# A helical minibinder for bacterial ribosomal protein uS8

The site considered here, on the bacterial small ribosomal subunit protein uS8, poses a problem of mixed chemistry. A helix and its neighboring loop present arginines and lysine among small polar groups and a leucine, while the nearby amino terminus is hydrophobic. A binder must cover the nonpolar groups while compensating the polar ones for any water they lose.

The target sequence is: MIIDPIGDLLTRVRNAYLSRKIEVKVPYSKIKEDISKILKKNKYISDFEVVDEGNNKKSILLKLNDVRVTKYIPTLTRISKPGQRIYVGARDIKKSRNGHGIYIISTPKGVITGYEARSLNVGGELLCEVY

The starting binder, a two-helix design of 63 residues, is: GEEKEILEEIIEEGVDTYDYLLDLLIEMYEEGFDEEYERFYEVVERVFDDFLRVVLRRRRRLQ

Computed backbone of the complex, before any changes:
């Protein structure tokens, strides 16, 4: 398996939720920050911040929902992988779980939800599904 | 109950161990141990998938 930073982010968030942690830190990348923004906007996490670790290294500290209160653990599924990329056209973007979740898509207009991509009439790489 | 608390501790420790192994696998890859990385990654993933399947099934029964 090839290194997959997006897959690693999703796995670490899932793992933290499964063990009822309230936060998790991952190495920084622009794509991870963009995905974190979408997760926060859609309330799959409470917040995130970029932390300077020194020595030209940064991390993303994701602040998770308290699952003891919410009683809900999100499912985060990697779709497009380094060994098998998946692309969709704007017209082919479907609703996640009949509208109860989101797709995250990398498009020429940025990393956005499937709903936003369909509204902007752009396609792209289907990165993951969250619900 | 006590059984529920023990299971949650097992899940937490298992997940923490998996995260630690993922960090080691990334280090192996970065240090140039590509073949060893690929072999161990598959083993680690399979074992943890099995672990989760067992413990999450039990968690549902105890709810």
């Amino acid at each position: 398996m090839i290194i997959d930073p997006i897959g690693d982010l999703l796995t670490r968030v899932r793992n933290a939720y499964l063990s009822r942690k309230i936060e998790v830190k991952v190495p920084y990348s622009k794509i991870k920050e963009d995905i974190s923004k979408i997760l926060k906007k859609n309330k799959y996490i409470s917040d995130f911040e970029v932390v300077d670790e020194g020595n030209n290294k940064k991390s993303i500290l994701l602040k998770l929902n308290d699952v003891r209160v919410t009683k809900y653990i999100p499912t985060l599924t990697r779709i497009s992988k380094p060994g098998q990329r998946i692309y969709v056209g704007a017209r082919d973007i479907k609703k996640s779980r009949n509208g109860h979740g989101i797709y995250i898509i990398s498009t020429p207009k940025g990393v956005i939800t499937g709903y936003e991509a369909r509204s902007l009439n752009v396609g792209g790489e289907l990165l993951c599904e969250v619900y | 109950g006590e059984e529920k608390e023990i299971l949650e501790e097992i899940i937490e420790e298992g997940v923490d161990t998996y995260d630690y192994l993922l960090d080691l696998l990334i280090e192996m890859y970065e240090e140039g141990f590509d073949e060893e990385y690929e072999r161990f990654y598959e083993v680690v993933e399979r074992v943890f998938d099995d672990f989760l399947r067992v413990v999450l099934r039990r968690r549902r029964r105890l709810q």

All structures and binding changes here are computed, not measured, and reflect how a predictive model judges each variant's interface.

At the start, binder E8, D16 and D23 form salt bridges with target R20, K21 and R12 respectively, and binder D19 engages target R12 and N15. Binder Y29, Y37 and Y41 cover the patch formed by target M1 and I3, while binder L52, L56 and R59 meet target L18. Each step mutates the working design, meaning the best one so far.

## Step 1: V15S, L22Q and Y41V

Together, V15S, L22Q and Y41V are predicted to be very harmful, and they are discarded. In the starting binder, V15 rests against target N15 and S19, L22 against target R12, and Y41 against target M1. The variant cannot be placed reliably on the target. Loss of nonpolar surface is a plausible cause, though no single mutation can be blamed.

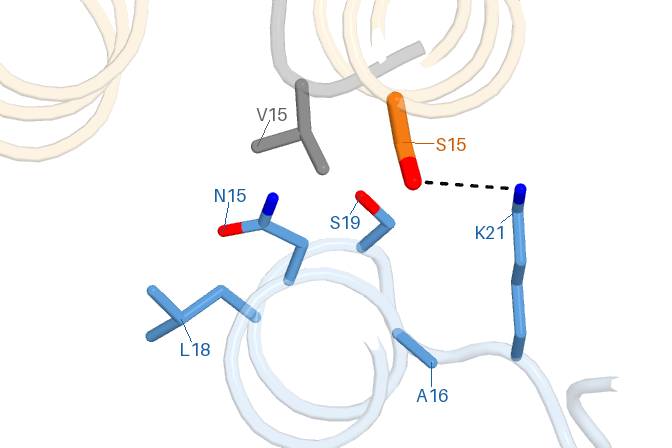
Binder V15S, with the old side chain gray, the new one orange, and target N15, A16, L18, S19 and K21 blue. Throughout, dashed lines are the polar contacts of just the one model drawn; the description keeps to bonds found in a majority of the models.

## Step 2: Y18H

Y18H is predicted to be very helpful and enters the working design. The tyrosine lies against target T11 and N15, whereas the histidine forms hydrogen bonds with target R14 and N15. A compact ring able to donate and accept hydrogen bonds probably suits this polar surface better.

Elsewhere, binder V15 reaches target L18, binder D16 hydrogen-bonds to target S19, and binder L52 meets target R14. Binder L56 and R59 give up contacts with target L18.

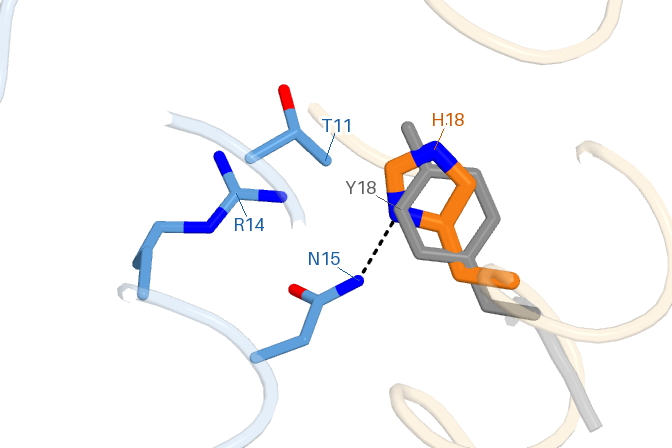
Binder Y18H beside target T11, R14 and N15.

## Step 3: E38R

The charge reversal E38R is predicted to be harmless, but it brings no gain and is not kept. Neither side chain maintains contact with the target from this position on the second helix, which fits the lack of effect.

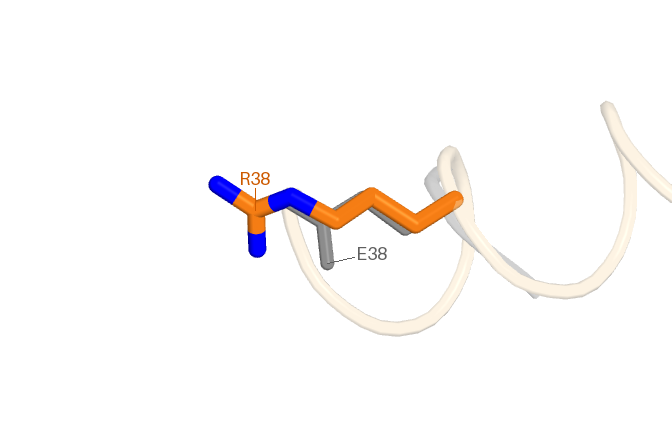
Binder E38R, with no target residue near enough to draw.

## Step 4: L52W

The prediction for L52W is very harmful, so leucine stays. From the second helix, the leucine touches target R14 and L18, while tryptophan retains only L18. Binder L56 and R59 return to target L18, but binder V15 loses it, and binder E12 and D16 lose contacts with target S19. The bulky indole may alter how the binder sits, at the first helix's expense.

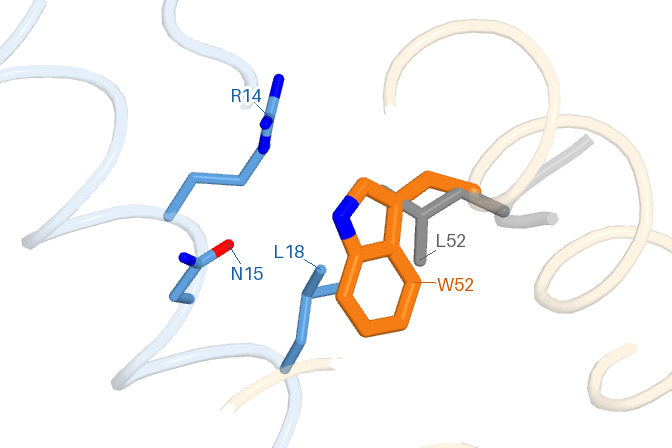
Binder L52W with target R14, N15 and L18.

## Step 5: E12S

E12S is predicted to be helpful and is carried forward. The glutamate, on the first helix, simply leans on target S19. Serine hydrogen-bonds to that residue through both its side chain and its backbone, suggesting that a short polar group allows a closer, more specific fit.

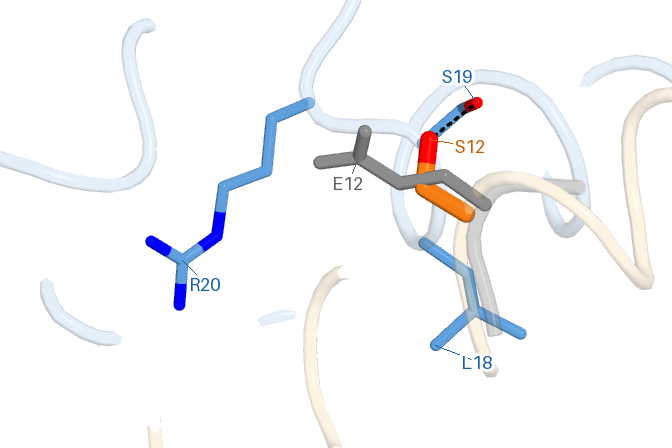
Binder E12S near target L18, S19 and R20.

## Step 6: L25A

Trimming a leucine with L25A is predicted to be harmless, without benefit, and the working design is unchanged. Neither residue has a lasting target contact at this first-helix position. Binder L52 slips off target L18 at no evident cost.

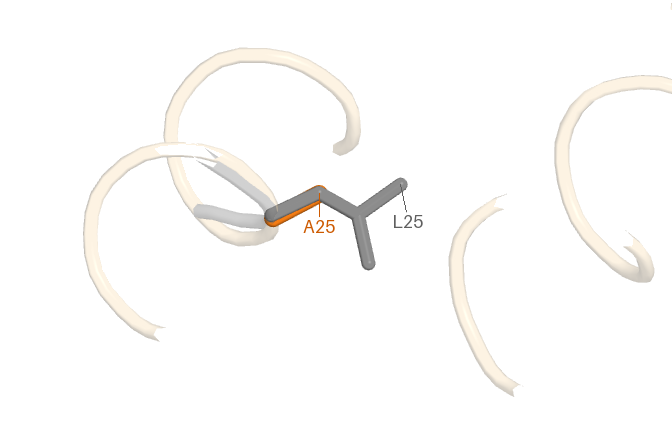
Binder L25A, with no target residue within drawing range.

## Step 7: T17R, D49N and R58L

The combination of T17R, D49N and R58L is predicted to be helpful, and all three are adopted. Binder positions 17 and 58 have no persistent target contact before or after, and the new N49 only grazes target R14.

The interface nonetheless rearranges. Binder I11 meets target S19, and binder S12 now directs its backbone and side-chain hydrogen bonds to target K21. Binder V15 leaves target L18. Binder D19 loses its hydrogen bond to target N15 and its salt bridge to target R12, although it still touches that arginine. The benefit may be indirect and cannot be assigned to any one mutation.

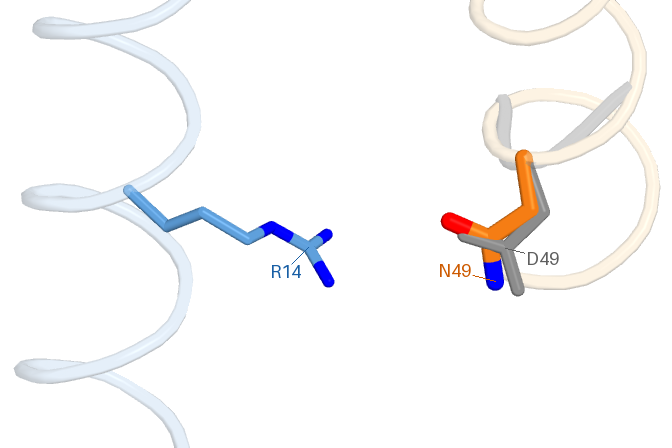
Binder D49N near target R14, with the old binder superimposed on the new pose.

## Step 8: S12N, D19L and I26E

As a set, S12N, D19L and I26E are predicted to be very harmful, and none is retained. In the working design, S12 hydrogen-bonds to target K21, D19 lies against target R12, and I26 against target I3. The variant has no dependable bound arrangement to inspect. Each mutation is chemically suspect: one enlarges a small hydrogen-bonding residue, one removes an acid beside an arginine, and one puts a charge against a hydrophobic group.

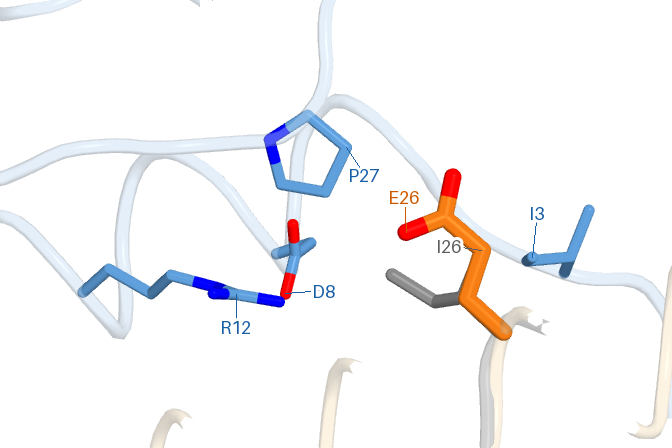
Binder I26E with target I3, D8, R12 and P27, the variant superimposed on the earlier design's pose.

## Step 9: L25A

Applied to the present working design, L25A is predicted to be harmful and is rejected. Position 25 again makes no steady contact, but binder Y37 separates from target I3. The contacts do not clearly explain the difference from step 6. A mutation's effect can evidently depend on the surrounding sequence.

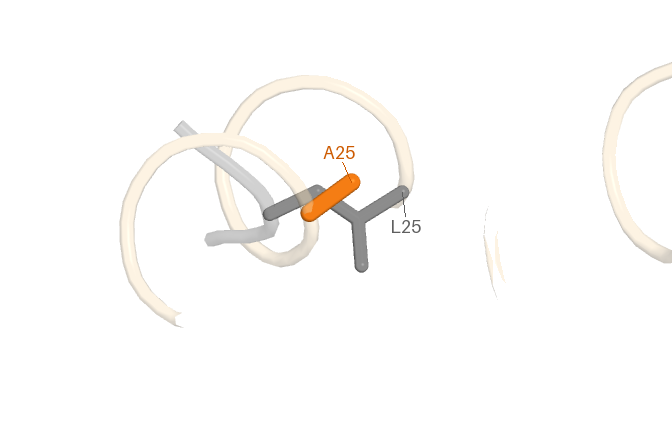
Binder L25A, with no target residue close enough to show.

## Step 10: E38R

On the present sequence, E38R is predicted to be harmless, with no advantage, so glutamate remains. Binder E38 now touches target M1 and hydrogen-bonds to its backbone. Arginine preserves the touch without the hydrogen bond, suggesting that this bond is dispensable.

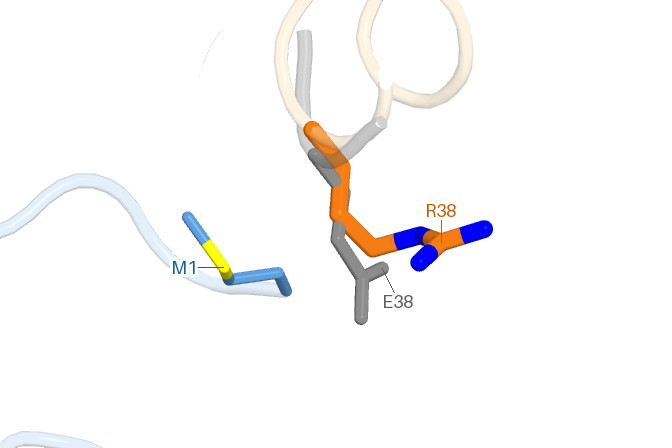
Binder E38R beside target M1.

## Step 11: L21K, D34Y and E38R

Combining L21K, D34Y and E38R is predicted to be very harmful, and the variant is dropped. Binder positions 21 and 34 hold no regular target contact in either form, while position 38 loses target M1. The binder shifts: its D19 regains polar bonds to target R12 and N15, but its I11 leaves target S19 and its S12 releases target K21. Because E38R alone is tolerated, the damage probably involves one or both of the other mutations.

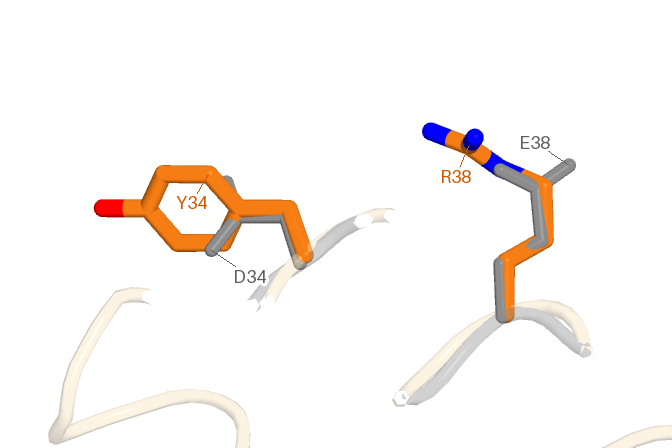
Binder E38R and D34Y, with the old binder superimposed on the new pose and no target residue near enough to draw.

## Step 12: D19Q

D19Q is predicted to be very harmful, so aspartate is kept. Both residues lie against target R12, and glutamine even adds a hydrogen bond to the backbone of target K25. A negative charge near the arginine may matter even without a direct salt bridge, or the longer side chain may fit less well.

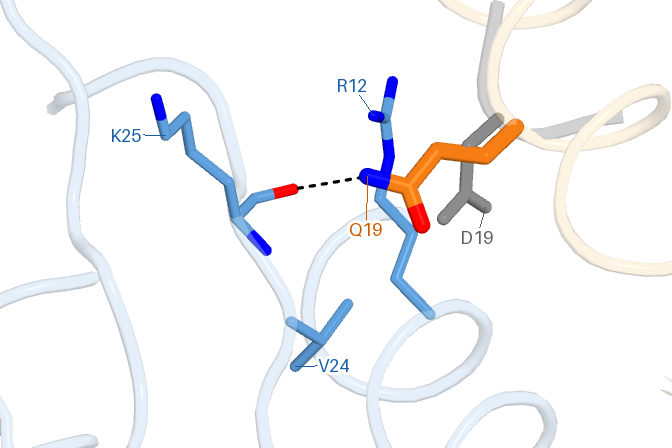
Binder D19Q with target R12, V24 and K25.

## Step 13: R59K

The exchange R59K is predicted to be very harmful and is set aside. In the working design, the arginine hydrogen-bonds to the backbone of target L18 and lies against target R20 despite their like charges. Lysine sustains neither contact, plausibly because it lacks the flat guanidinium group and its reach.

The first helix also changes partners. Binder S12 trades target K21 for S19 and binder I11 loses target S19, while binder V15 and D16 regain target L18 and S19 respectively.

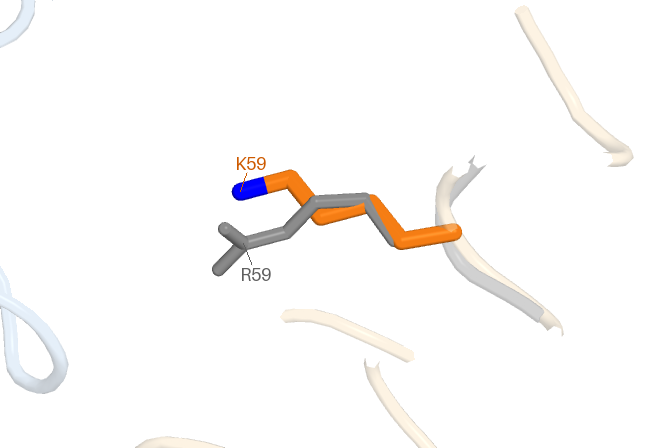
Binder R59K, with the old binder superimposed on the new pose and no target residue within drawing range.

## Step 14: R39E

Reversing a charge with R39E is predicted to be harmful, and arginine stays. Neither residue consistently reaches the target from the second helix. Binder Y37 loses target I3, but the contacts alone do not establish a cause.

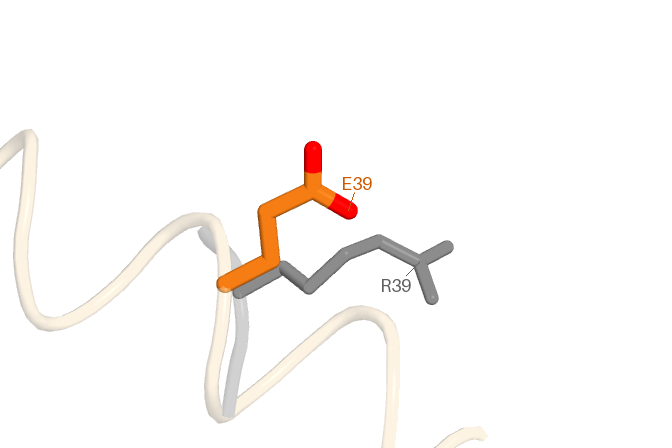
Binder R39E, with no target residue close enough to show.

## Step 15: Y29V

For Y29V the prediction is very harmful, and tyrosine is retained. Valine still touches target I3, as tyrosine does, and binder I26 gains target I2. Binder D19 recovers its polar bonds to target R12 and N15, while binder I11 and S12 lose target S19 and K21 respectively. The larger aromatic side chain may set a spacing that is felt far along the first helix.

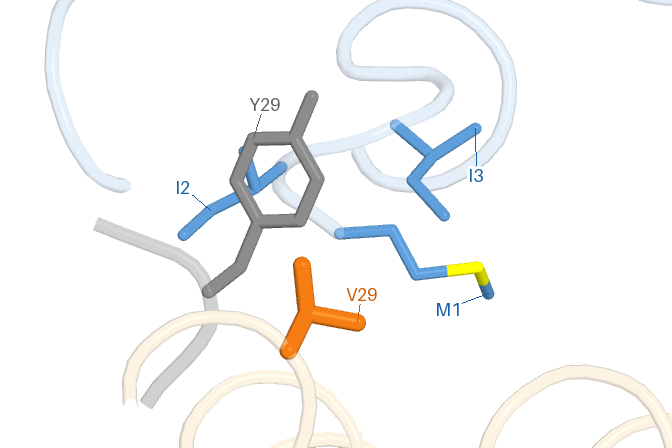
Binder Y29V beside target M1, I2 and I3.

## Step 16: V43A

V43A is predicted to be harmless but no improvement, and it is not adopted. Neither side chain has a stable target contact from the second helix. Binder Y37 again loses target I3, so that loss alone is unlikely to explain steps 9 and 14.

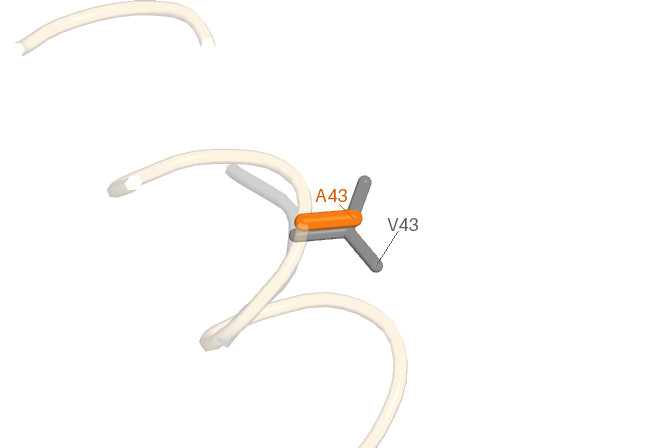
Binder V43A, with no target residue near enough to draw.

## The final design and what the site favors

The best design is the one from step 7, carrying E12S, T17R, Y18H, D49N and R58L. It is predicted to bind far better than the starting design, and its interface is modelled with confidence.

Its sequence is: GEEKEILEEIISEGVDRHDYLLDLLIEMYEEGFDEEYERFYEVVERVFNDFLRVVLRLRRRLQ

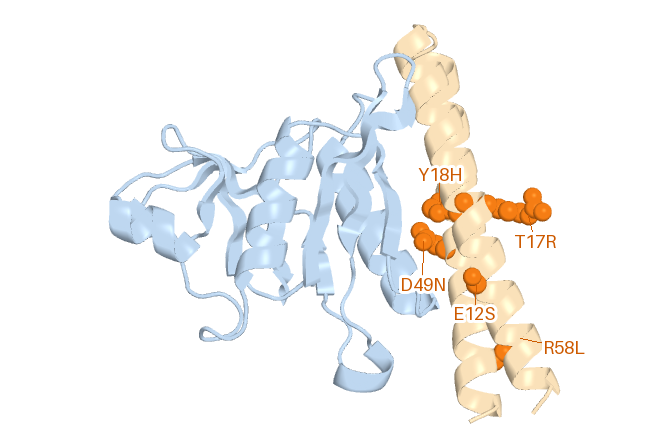
The final complex, with the target pale blue, the binder pale orange, and side chains that differ from the start as orange spheres.

Along the binder's first helix, the predictions favor compact hydrogen-bonding residues: histidine at 18, facing target N15, and serine at 12, near target S19 and K21. They prefer aspartate to glutamine at binder position 19, beside target R12. Binder E8, D16 and D23 supply salt bridges, although their contributions are untested.

The predictions also favor a large aromatic residue at binder position 29, over target I3, and arginine at binder position 59, against target L18 and R20. Binder V15, L22, I26 and Y41 add nonpolar cover that appears worth keeping, though the evidence comes only from grouped mutations.

They argue against tryptophan at binder position 52, lysine at 59 and valine at 29, and for caution at L25 and R39, even though these lack direct contacts. Matching a charge or preserving a contact does not guarantee the same predicted binding, because side-chain size and shape appear to count as well.